Residue swaps in a nanobody against a DUF3558 domain-containing protein

The site on this DUF3558 domain-containing protein from Saccharothrix sp. ALI-22-I poses a problem of mixed chemistry. Nonpolar side chains lie among acidic and basic ones, and the neighboring loops expose backbone hydrogen-bonding groups. A binder has to cover the oily surface without stranding the polar groups beside it.

Target sequence: MTALLTACAQQGGTTNETVSATVVSTTSTAIKPSSGRPRDVELDDRLACELLSADQFPMLEIDSEGHTTEIEALKATGCTWTVTGASNILAPVLHEDIGAWMDGKRIGKGEWVAPVAGFPTITVAIPGSPDRCDLMVGTTDNQYLAVAFSVSPGFLDRFPTPCDGARQLAEAAMQNLIG

Starting nanobody (VHH) sequence: EVQLQASGGGLVQAGGSLRLSCAASGRTSSIYIMAWFRQAPGKEREFVTAINWSDGSTSYTDSVKGRFTISRDNAKNTVYLEMNSLKPEDTAVYYCATVLRSDGGTSRGPWETTYWGQGTQVTVSS

In silico complex, binder last:
């Protein structure tokens, strides 16, 4: 995409409102998930802590470098940016698509939400977690970017809502991935 | 580093009731979620219900809603599953599972390591 530099310069220009669902419902009863992605984005050679660039830190209210986080349940190596009152986690998942959360076989219920950067996106919710939001962004038929934003007790007034924060984090990471 | 012991399975006629229990031992102070899954013969294991250990909020798969009730006793580190109006389709090995909080205490998502207990057989005859 020749708009690479433009996407990097438009931190707010790629709003969710300009990206509508491209799923064609007339054919959507099939087993395979819709391939409404702008393109496939392979995550295989991406280091999780490099999914954010330092110039994005002020917008995300990140004030320190990330730390590699092993996430056994996803079989993934992610990155955590922990700040006073909040935590941001990104993890490339290389062995399954987001459909793995949609069939009721896991703790957490997958539900479709507005796309991130035009990519199919679900939230995955579990009971009693109002201070955290998890998004899974479907980057290929076999991979997704897992995103989590959480706010510590007592800090909910100082940060975006958990799902707004998770979306901002996901959008920032996808800008780097598609650029 | 947490062990789960499920019990209470058995044979029951359709329309009947059973109560399962699952006791946790070991690193129980870190329990975040307790859940029940089931695996019918020839099928993959599927989610049934879960309860948040601190606030008691619950989630149920659609096929059991209104018939099954999960509850907890934090003092005994035990979760219960009351199963009413049982159907032959409920026949399965039922597994309890837990998710522990990570160190630091803020990550409470579906990404936490799941620990599994041994199953208990529930058979519902028609």

Residues are numbered sequentially along each chain, not by an antibody scheme. All structures and binding effects described here come from computation, with none measured. In each round a script alters the incumbent, the best design so far, and the variant is compared with it.

Round 1. G109M adds a long side chain in CDR3, where the glycine only grazes the target's Ile126, Arg132 and Asp134. Predicted affinity is lower, and the incumbent stays. The variant has no reliable bound structure, so its contacts are unknown. The loop may need glycine's small size or backbone freedom here.

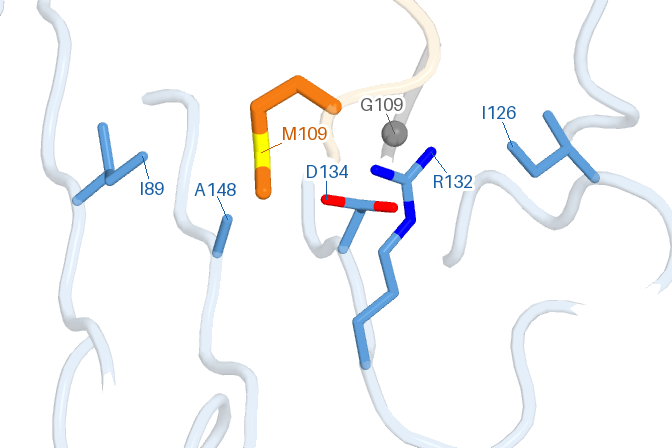
G109M is shown with the target's Ile126, Arg132 and Asp134, with the old side chain gray, the new one orange and target residues blue. Each close-up shows one of several predicted models, with close polar atoms joined by dashes; some don't hold up in repeat predictions, and the text doesn't count them.

Round 2. A35F and T58F introduce two aromatic rings. Ala35 in CDR1 rests against the target's Ile107, while Thr58 in CDR2 just brushes the target's Pro127. Computed binding goes down, and both swaps are dropped. The variant cannot be placed with confidence. A ring could crowd the space that alanine fills beside Ile107, but this round does not separate the two swaps.

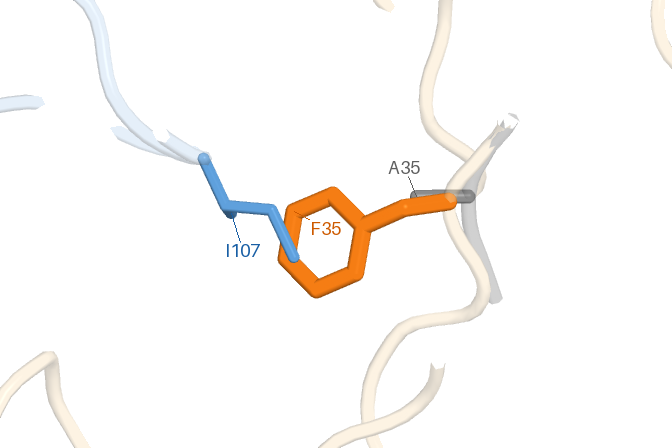
A35F is shown beside the target's Ile107, with the variant laid onto the incumbent's pose.

Round 3. N52H and P110Q are made together. Asn52 in CDR2 hydrogen-bonds to the backbone of the target's Pro127, and Pro110 in CDR3 lies against the target's Trp101, Val124, Ile126 and Asp134. The predicted effect is negative, so neither is kept. The binding geometry is uncertain. Histidine may not reproduce the hydrogen bond, or flexible, polar glutamine may replace the proline ring poorly.

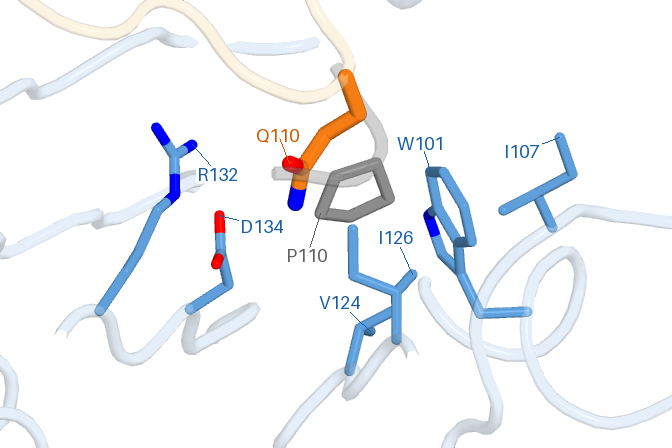
P110Q is shown with the target's Trp101, Val124, Ile126 and Asp134, with the variant laid onto the incumbent's pose.

Round 4. T113K places a positive charge in CDR3, where the threonine makes only marginal contact with the target's Glu72 and Ala73. The variant is expected to be a stronger binder and becomes the incumbent. Lys113 merely grazes Ala73, while the binder's Ser57 gains contact with the target's Pro127. Attraction to the nearby acidic Glu72 is a plausible reason, although this structure shows no salt bridge between them.

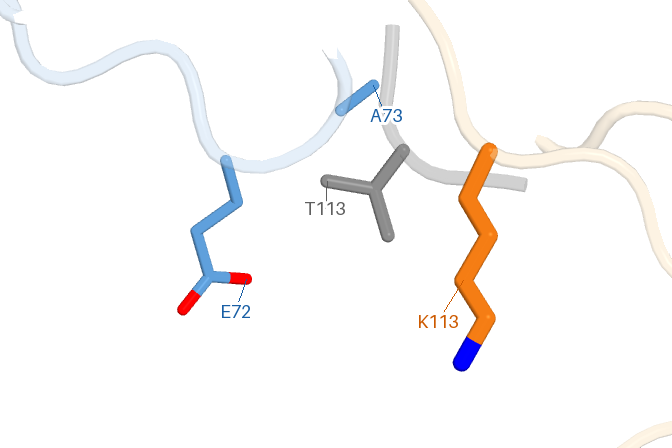
T113K is shown with the target's Glu72 and Ala73.

Round 5. W111V shrinks a large CDR3 side chain. Trp111 packs against the target's Ile71, Leu74, Ile89, Met136, Ala146, Val147 and Ala148, and donates a hydrogen bond to its Asp134. Predicted affinity is much lower, and the swap is discarded. No dependable complex emerges. Valine, short and branched close to the backbone, probably cannot reach far enough into this nonpolar patch.

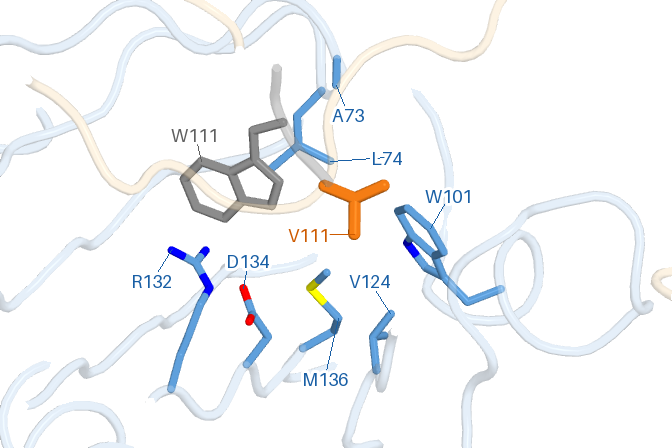
W111V is shown with the target's Leu74, Trp101, Asp134 and Met136.

Round 6. P110F replaces the proline that sits against the target's Trp101, Val124, Ile126 and Asp134. Computed binding goes down, leaving the incumbent in place. The binder shifts, and Phe110 meets the target's Ile71 and Ile89 instead. Binder residues Tyr32 and Ser57 lose their packing on Ile126 and Pro127, and Phe47 loses its backbone hydrogen bond to the target's Gly104. The binder's Glu112 also ends up near the like-charged Glu72. Together with round 3, this suggests that the compact, rigid proline helps seat the loop.

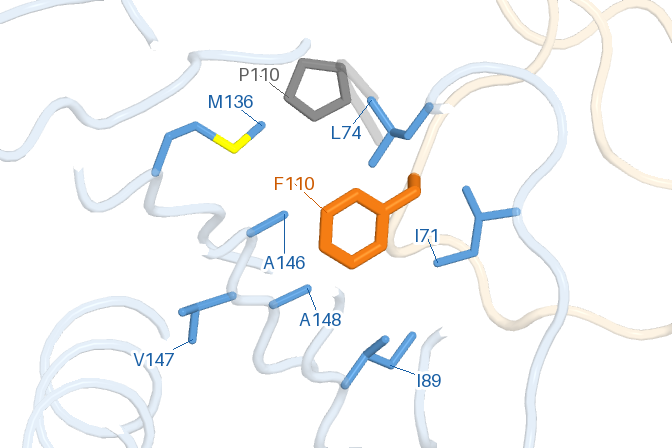
P110F is shown with the target's Ile71, Leu74 and Ile89, with the old binder laid onto the new pose.

Round 7. V99Q and R108L both alter CDR3. Val99 touches the target's Ile107, while Arg108 hydrogen-bonds to the backbone of the target's Glu70 and, through its own backbone, to the target's Arg132. The predicted effect is strongly positive, and both swaps pass into the new incumbent. Gln99 still contacts Ile107, and the backbone of Leu108 bonds to the target's Ser129. The binder's Tyr32 loses its hydrogen bond to Ser129, and Pro110 leaves Trp101. These contacts do not explain the gain. Removing a positive charge near Arg132 may help, but neither swap is tested alone.

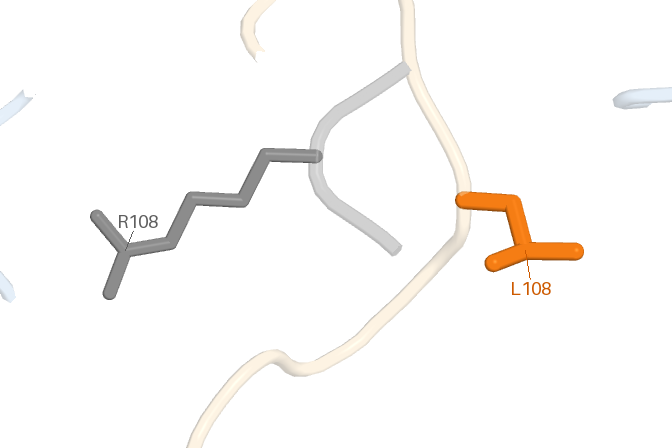
R108L is shown with the old binder laid onto the new pose, and no target residue lies close enough to be drawn.

Round 8. T58W puts a bulky ring where the threonine skims the target's Pro127. Predicted affinity is essentially unchanged, and the incumbent is retained. Trp58 hardly touches Pro127 either, although the binder's Ala50 now meets it. Position 58 appears peripheral, which points tentatively to A35F as the difficulty in round 2.

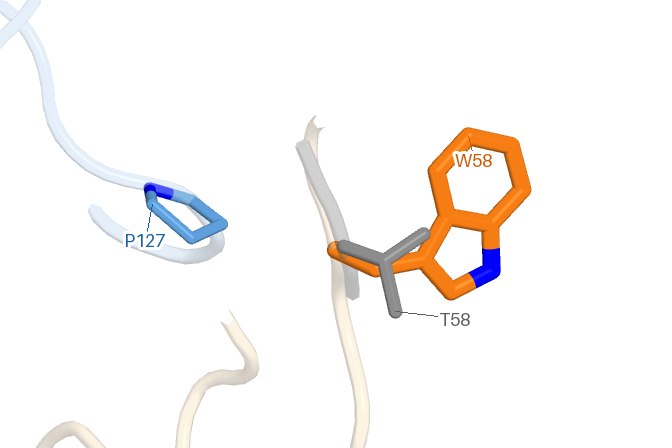
T58W is shown beside the target's Pro127.

Round 9. N52Y replaces an asparagine that in this incumbent hydrogen-bonds to the backbone of the target's Pro127 and Gly128. The variant is expected to be a much weaker binder and is set aside. Tyr52 bonds to the target's Ser129 instead. The binder's Phe47 and Ser59 gain contacts with Pro127, but Tyr32 loses Ile126, and Ile33 loses Ile107 and Pro127. A short amide seems to fit this loop in a way that a ring does not, consistent with the histidine variant of round 3.

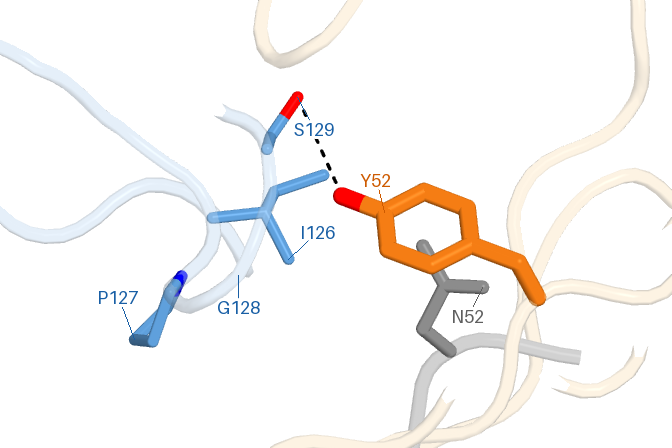
N52Y is shown with the target's Ile126, Pro127, Gly128 and Ser129.

Round 10. I33V trims a CDR1 side chain that lies against the target's Ile107, Ile126 and Pro127. Computed binding holds about level, so isoleucine stays. Val33 keeps only Ile107, and the binder's Ala50 picks up Pro127. A salt bridge that the incumbent by now has between its Lys113 and the target's Glu72 is lost. The retained Ile107 contact may be the one that matters most at position 33.

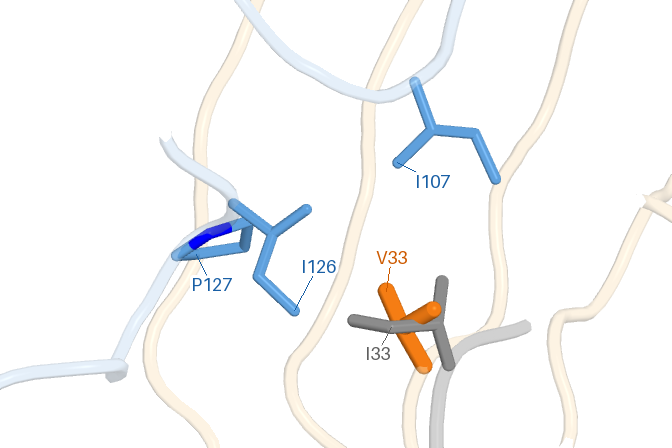
I33V is shown with the target's Ile107, Ile126 and Pro127.

Round 11. W111L replaces the tryptophan that spans the target's nonpolar patch from Ile71 and Leu74 to Ala148 and hydrogen-bonds to Asp134. Predicted affinity is higher, and this variant takes over as the incumbent. Leu111 packs against Ile71, Leu74 and the target's Trp101, without the bond to Asp134. The binder's Tyr32 regains its bond to Ser129, Ala50 meets Pro127, and the Leu108 backbone switches from Ser129 to Arg132. Leucine probably offers reach that valine lacks while letting the loop settle more easily than tryptophan does, though valine was tested on an earlier incumbent.

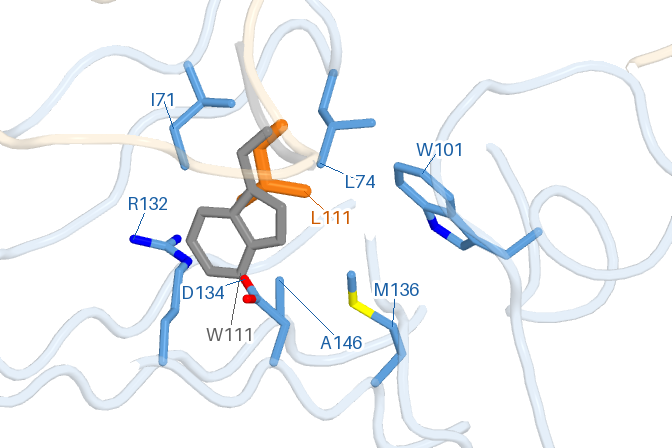
W111L is shown with the target's Ile71, Leu74, Trp101 and Asp134.

Round 12. S107L and E112S change two CDR3 residues. The binder's Ser107 hydrogen-bonds through its backbone to the target's Arg132, and Glu112 lightly touches the target's Ala73. The predicted effect is neutral, and neither is carried forward. Leu107 packs on the target's Thr69 and Ile71 without the backbone bond, and Ser112 remains marginal. The binder's Pro110 trades Arg132 for Trp101, while Phe47 loses packing on the target's Gly104 and Ile107. Gains and losses may cancel.

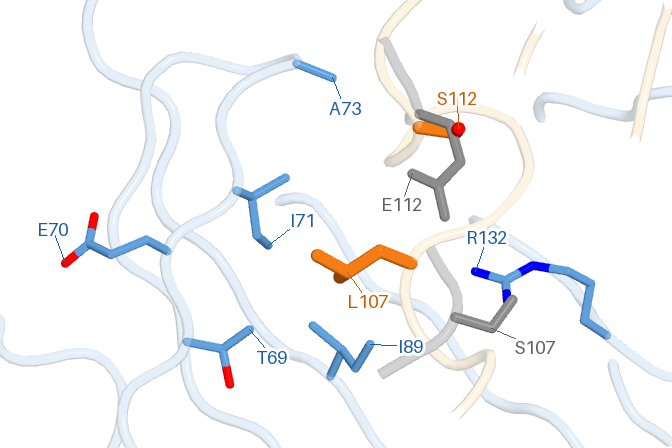
S107L and E112S are shown with the target's Thr69, Ile71, Ala73 and Arg132.

Round 13. S107L is paired with T114I. The binder's Ser107 has its backbone bond to Arg132, and Thr114 in CDR3 only brushes the target's Ile107. Computed binding goes down sharply, and the incumbent stands. Leu107 keeps the bond and touches the target's Ile71, Ile114 packs against the target's Ile107, and Pro110 again exchanges Arg132 for Trp101. These modest changes do not account for so large a loss.

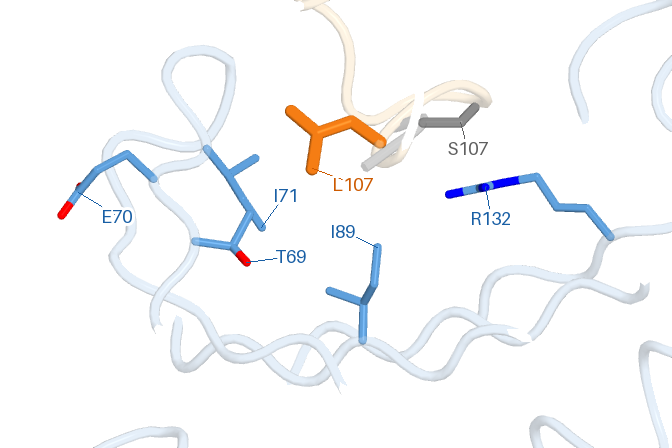
S107L is shown with the target's Thr69, Ile71 and Arg132.

Round 14. S57F enlarges a CDR2 serine that rests on the target's Pro127. Predicted affinity is far lower, so serine is kept. Phe57 contacts both Pro127 and Gly128, and no loss appears elsewhere. The contacts leave the drop unexplained, although a rigid ring may fit poorly against this loop, as inferred for position 52.

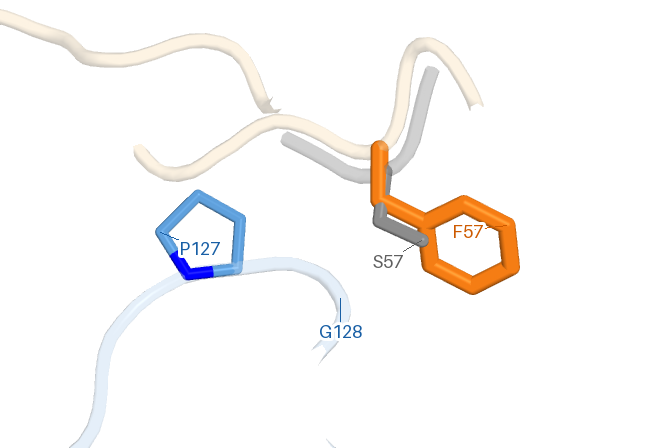
S57F is shown with the target's Pro127 and Gly128.

Round 15. S107L is made alone, at the serine whose backbone bonds to the target's Arg132. The variant is expected to bind about as well as the incumbent and does not replace it. Leu107 preserves the bond, which needs no particular side chain, and the binder's Pro110 moves from Arg132 to Trp101. This swap by itself therefore does not explain round 13.

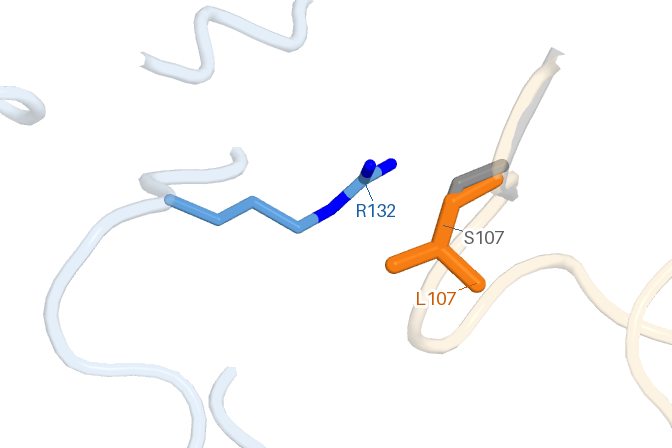
S107L is shown beside the target's Arg132.

Round 16. I33V is combined with T114I. Ile33 contacts the target's Ile107, Ile126 and Pro127, while Thr114 grazes Ile107. The predicted effect is negative, and the pair is dropped. Val33 and Ile114 both pack on Ile107. The binder loses the hydrogen bonds from Tyr32 to Ser129 and from Leu108 to Arg132, and Pro110 gains Trp101 but leaves Ile126. Since I33V was neutral on an earlier incumbent, T114I is the likelier cause.

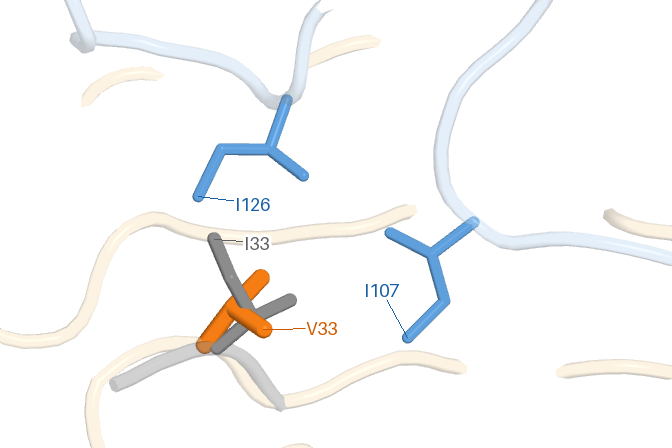
I33V is shown with the target's Ile107 and Ile126, with the old binder laid onto the new pose.

Round 17. T114I is made alone, at the threonine that skims the target's Ile107. Computed binding goes down, and threonine stays. Ile114 packs against Ile107 and Pro110 gains Trp101, but the binder's Tyr32 loses its bond to Ser129, Phe47 its packing on Gly104, and Pro110 its contact with Arg132. Every variant carrying this swap has lower predicted affinity, most markedly with S107L. The added bulk may nudge the binder out of a better fit.

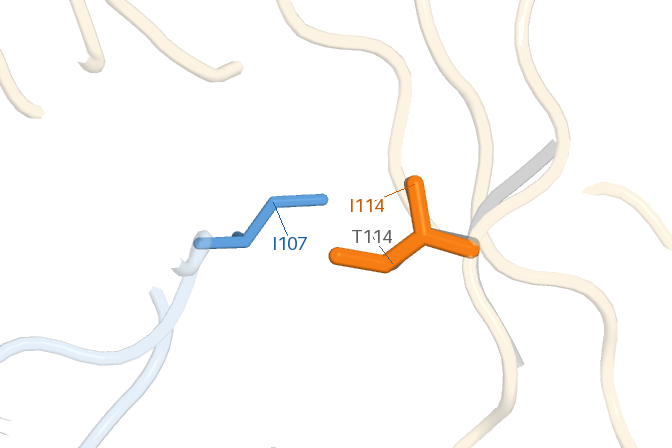
T114I is shown beside the target's Ile107.

The best design overall is the incumbent from round 11, carrying V99Q, R108L, W111L and T113K. Its predicted affinity is much higher than that of the starting nanobody, and its interface is modelled with confidence.

Final sequence: EVQLQASGGGLVQAGGSLRLSCAASGRTSSIYIMAWFRQAPGKEREFVTAINWSDGSTSYTDSVKGRFTISRDNAKNTVYLEMNSLKPEDTAVYYCATQLRSDGGTSLGPLEKTYWGQGTQVTVSS

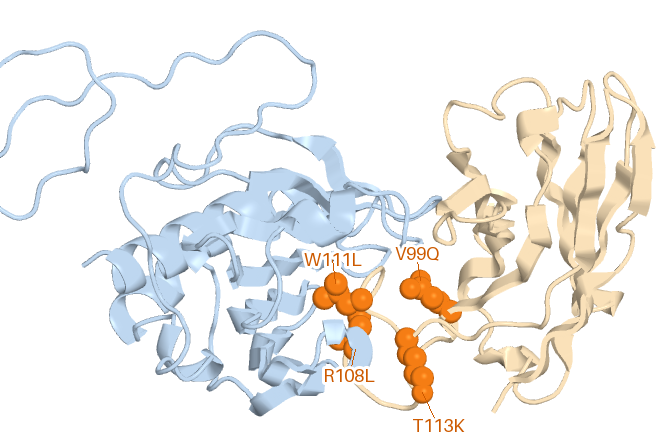
The whole final complex is shown with the target pale blue, the binder pale orange and the side chains that differ from the start as orange spheres.

The predictions favor a binder that fits this target closely with side chains of moderate size. In CDR3, leucine at 111 covers the target's Ile71, Leu74 and Trp101, and proline at 110 sits against Val124 and Ile126, preceded by glycine at 109. The backbone at binder positions 107 and 108 hydrogen-bonds to Arg132, and lysine at 113 pairs with Glu72. Gln99 and Leu108 are favored as a pair, with their separate contributions unknown.

The target's Ile107 is enclosed by the binder's Ile33, Ala35, Phe37, Phe47 and Gln99, while framework Glu44, never varied, forms a salt bridge with the target's Lys105. The target loop from Ile126 to Ser129 is held by the binder's Tyr32 and by small polar residues in CDR2, asparagine at 52 and serine at 57.

The predictions disfavor aromatic rings at binder positions 52, 57 and 110, and possibly 35, as well as methionine at 109, valine at 111 and isoleucine at 114. Valine at 33, tryptophan at 58 and leucine at 107 are each tolerated without benefit. Extra nonpolar contact alone is a poor guide here, since several variants gain it while their computed binding goes down.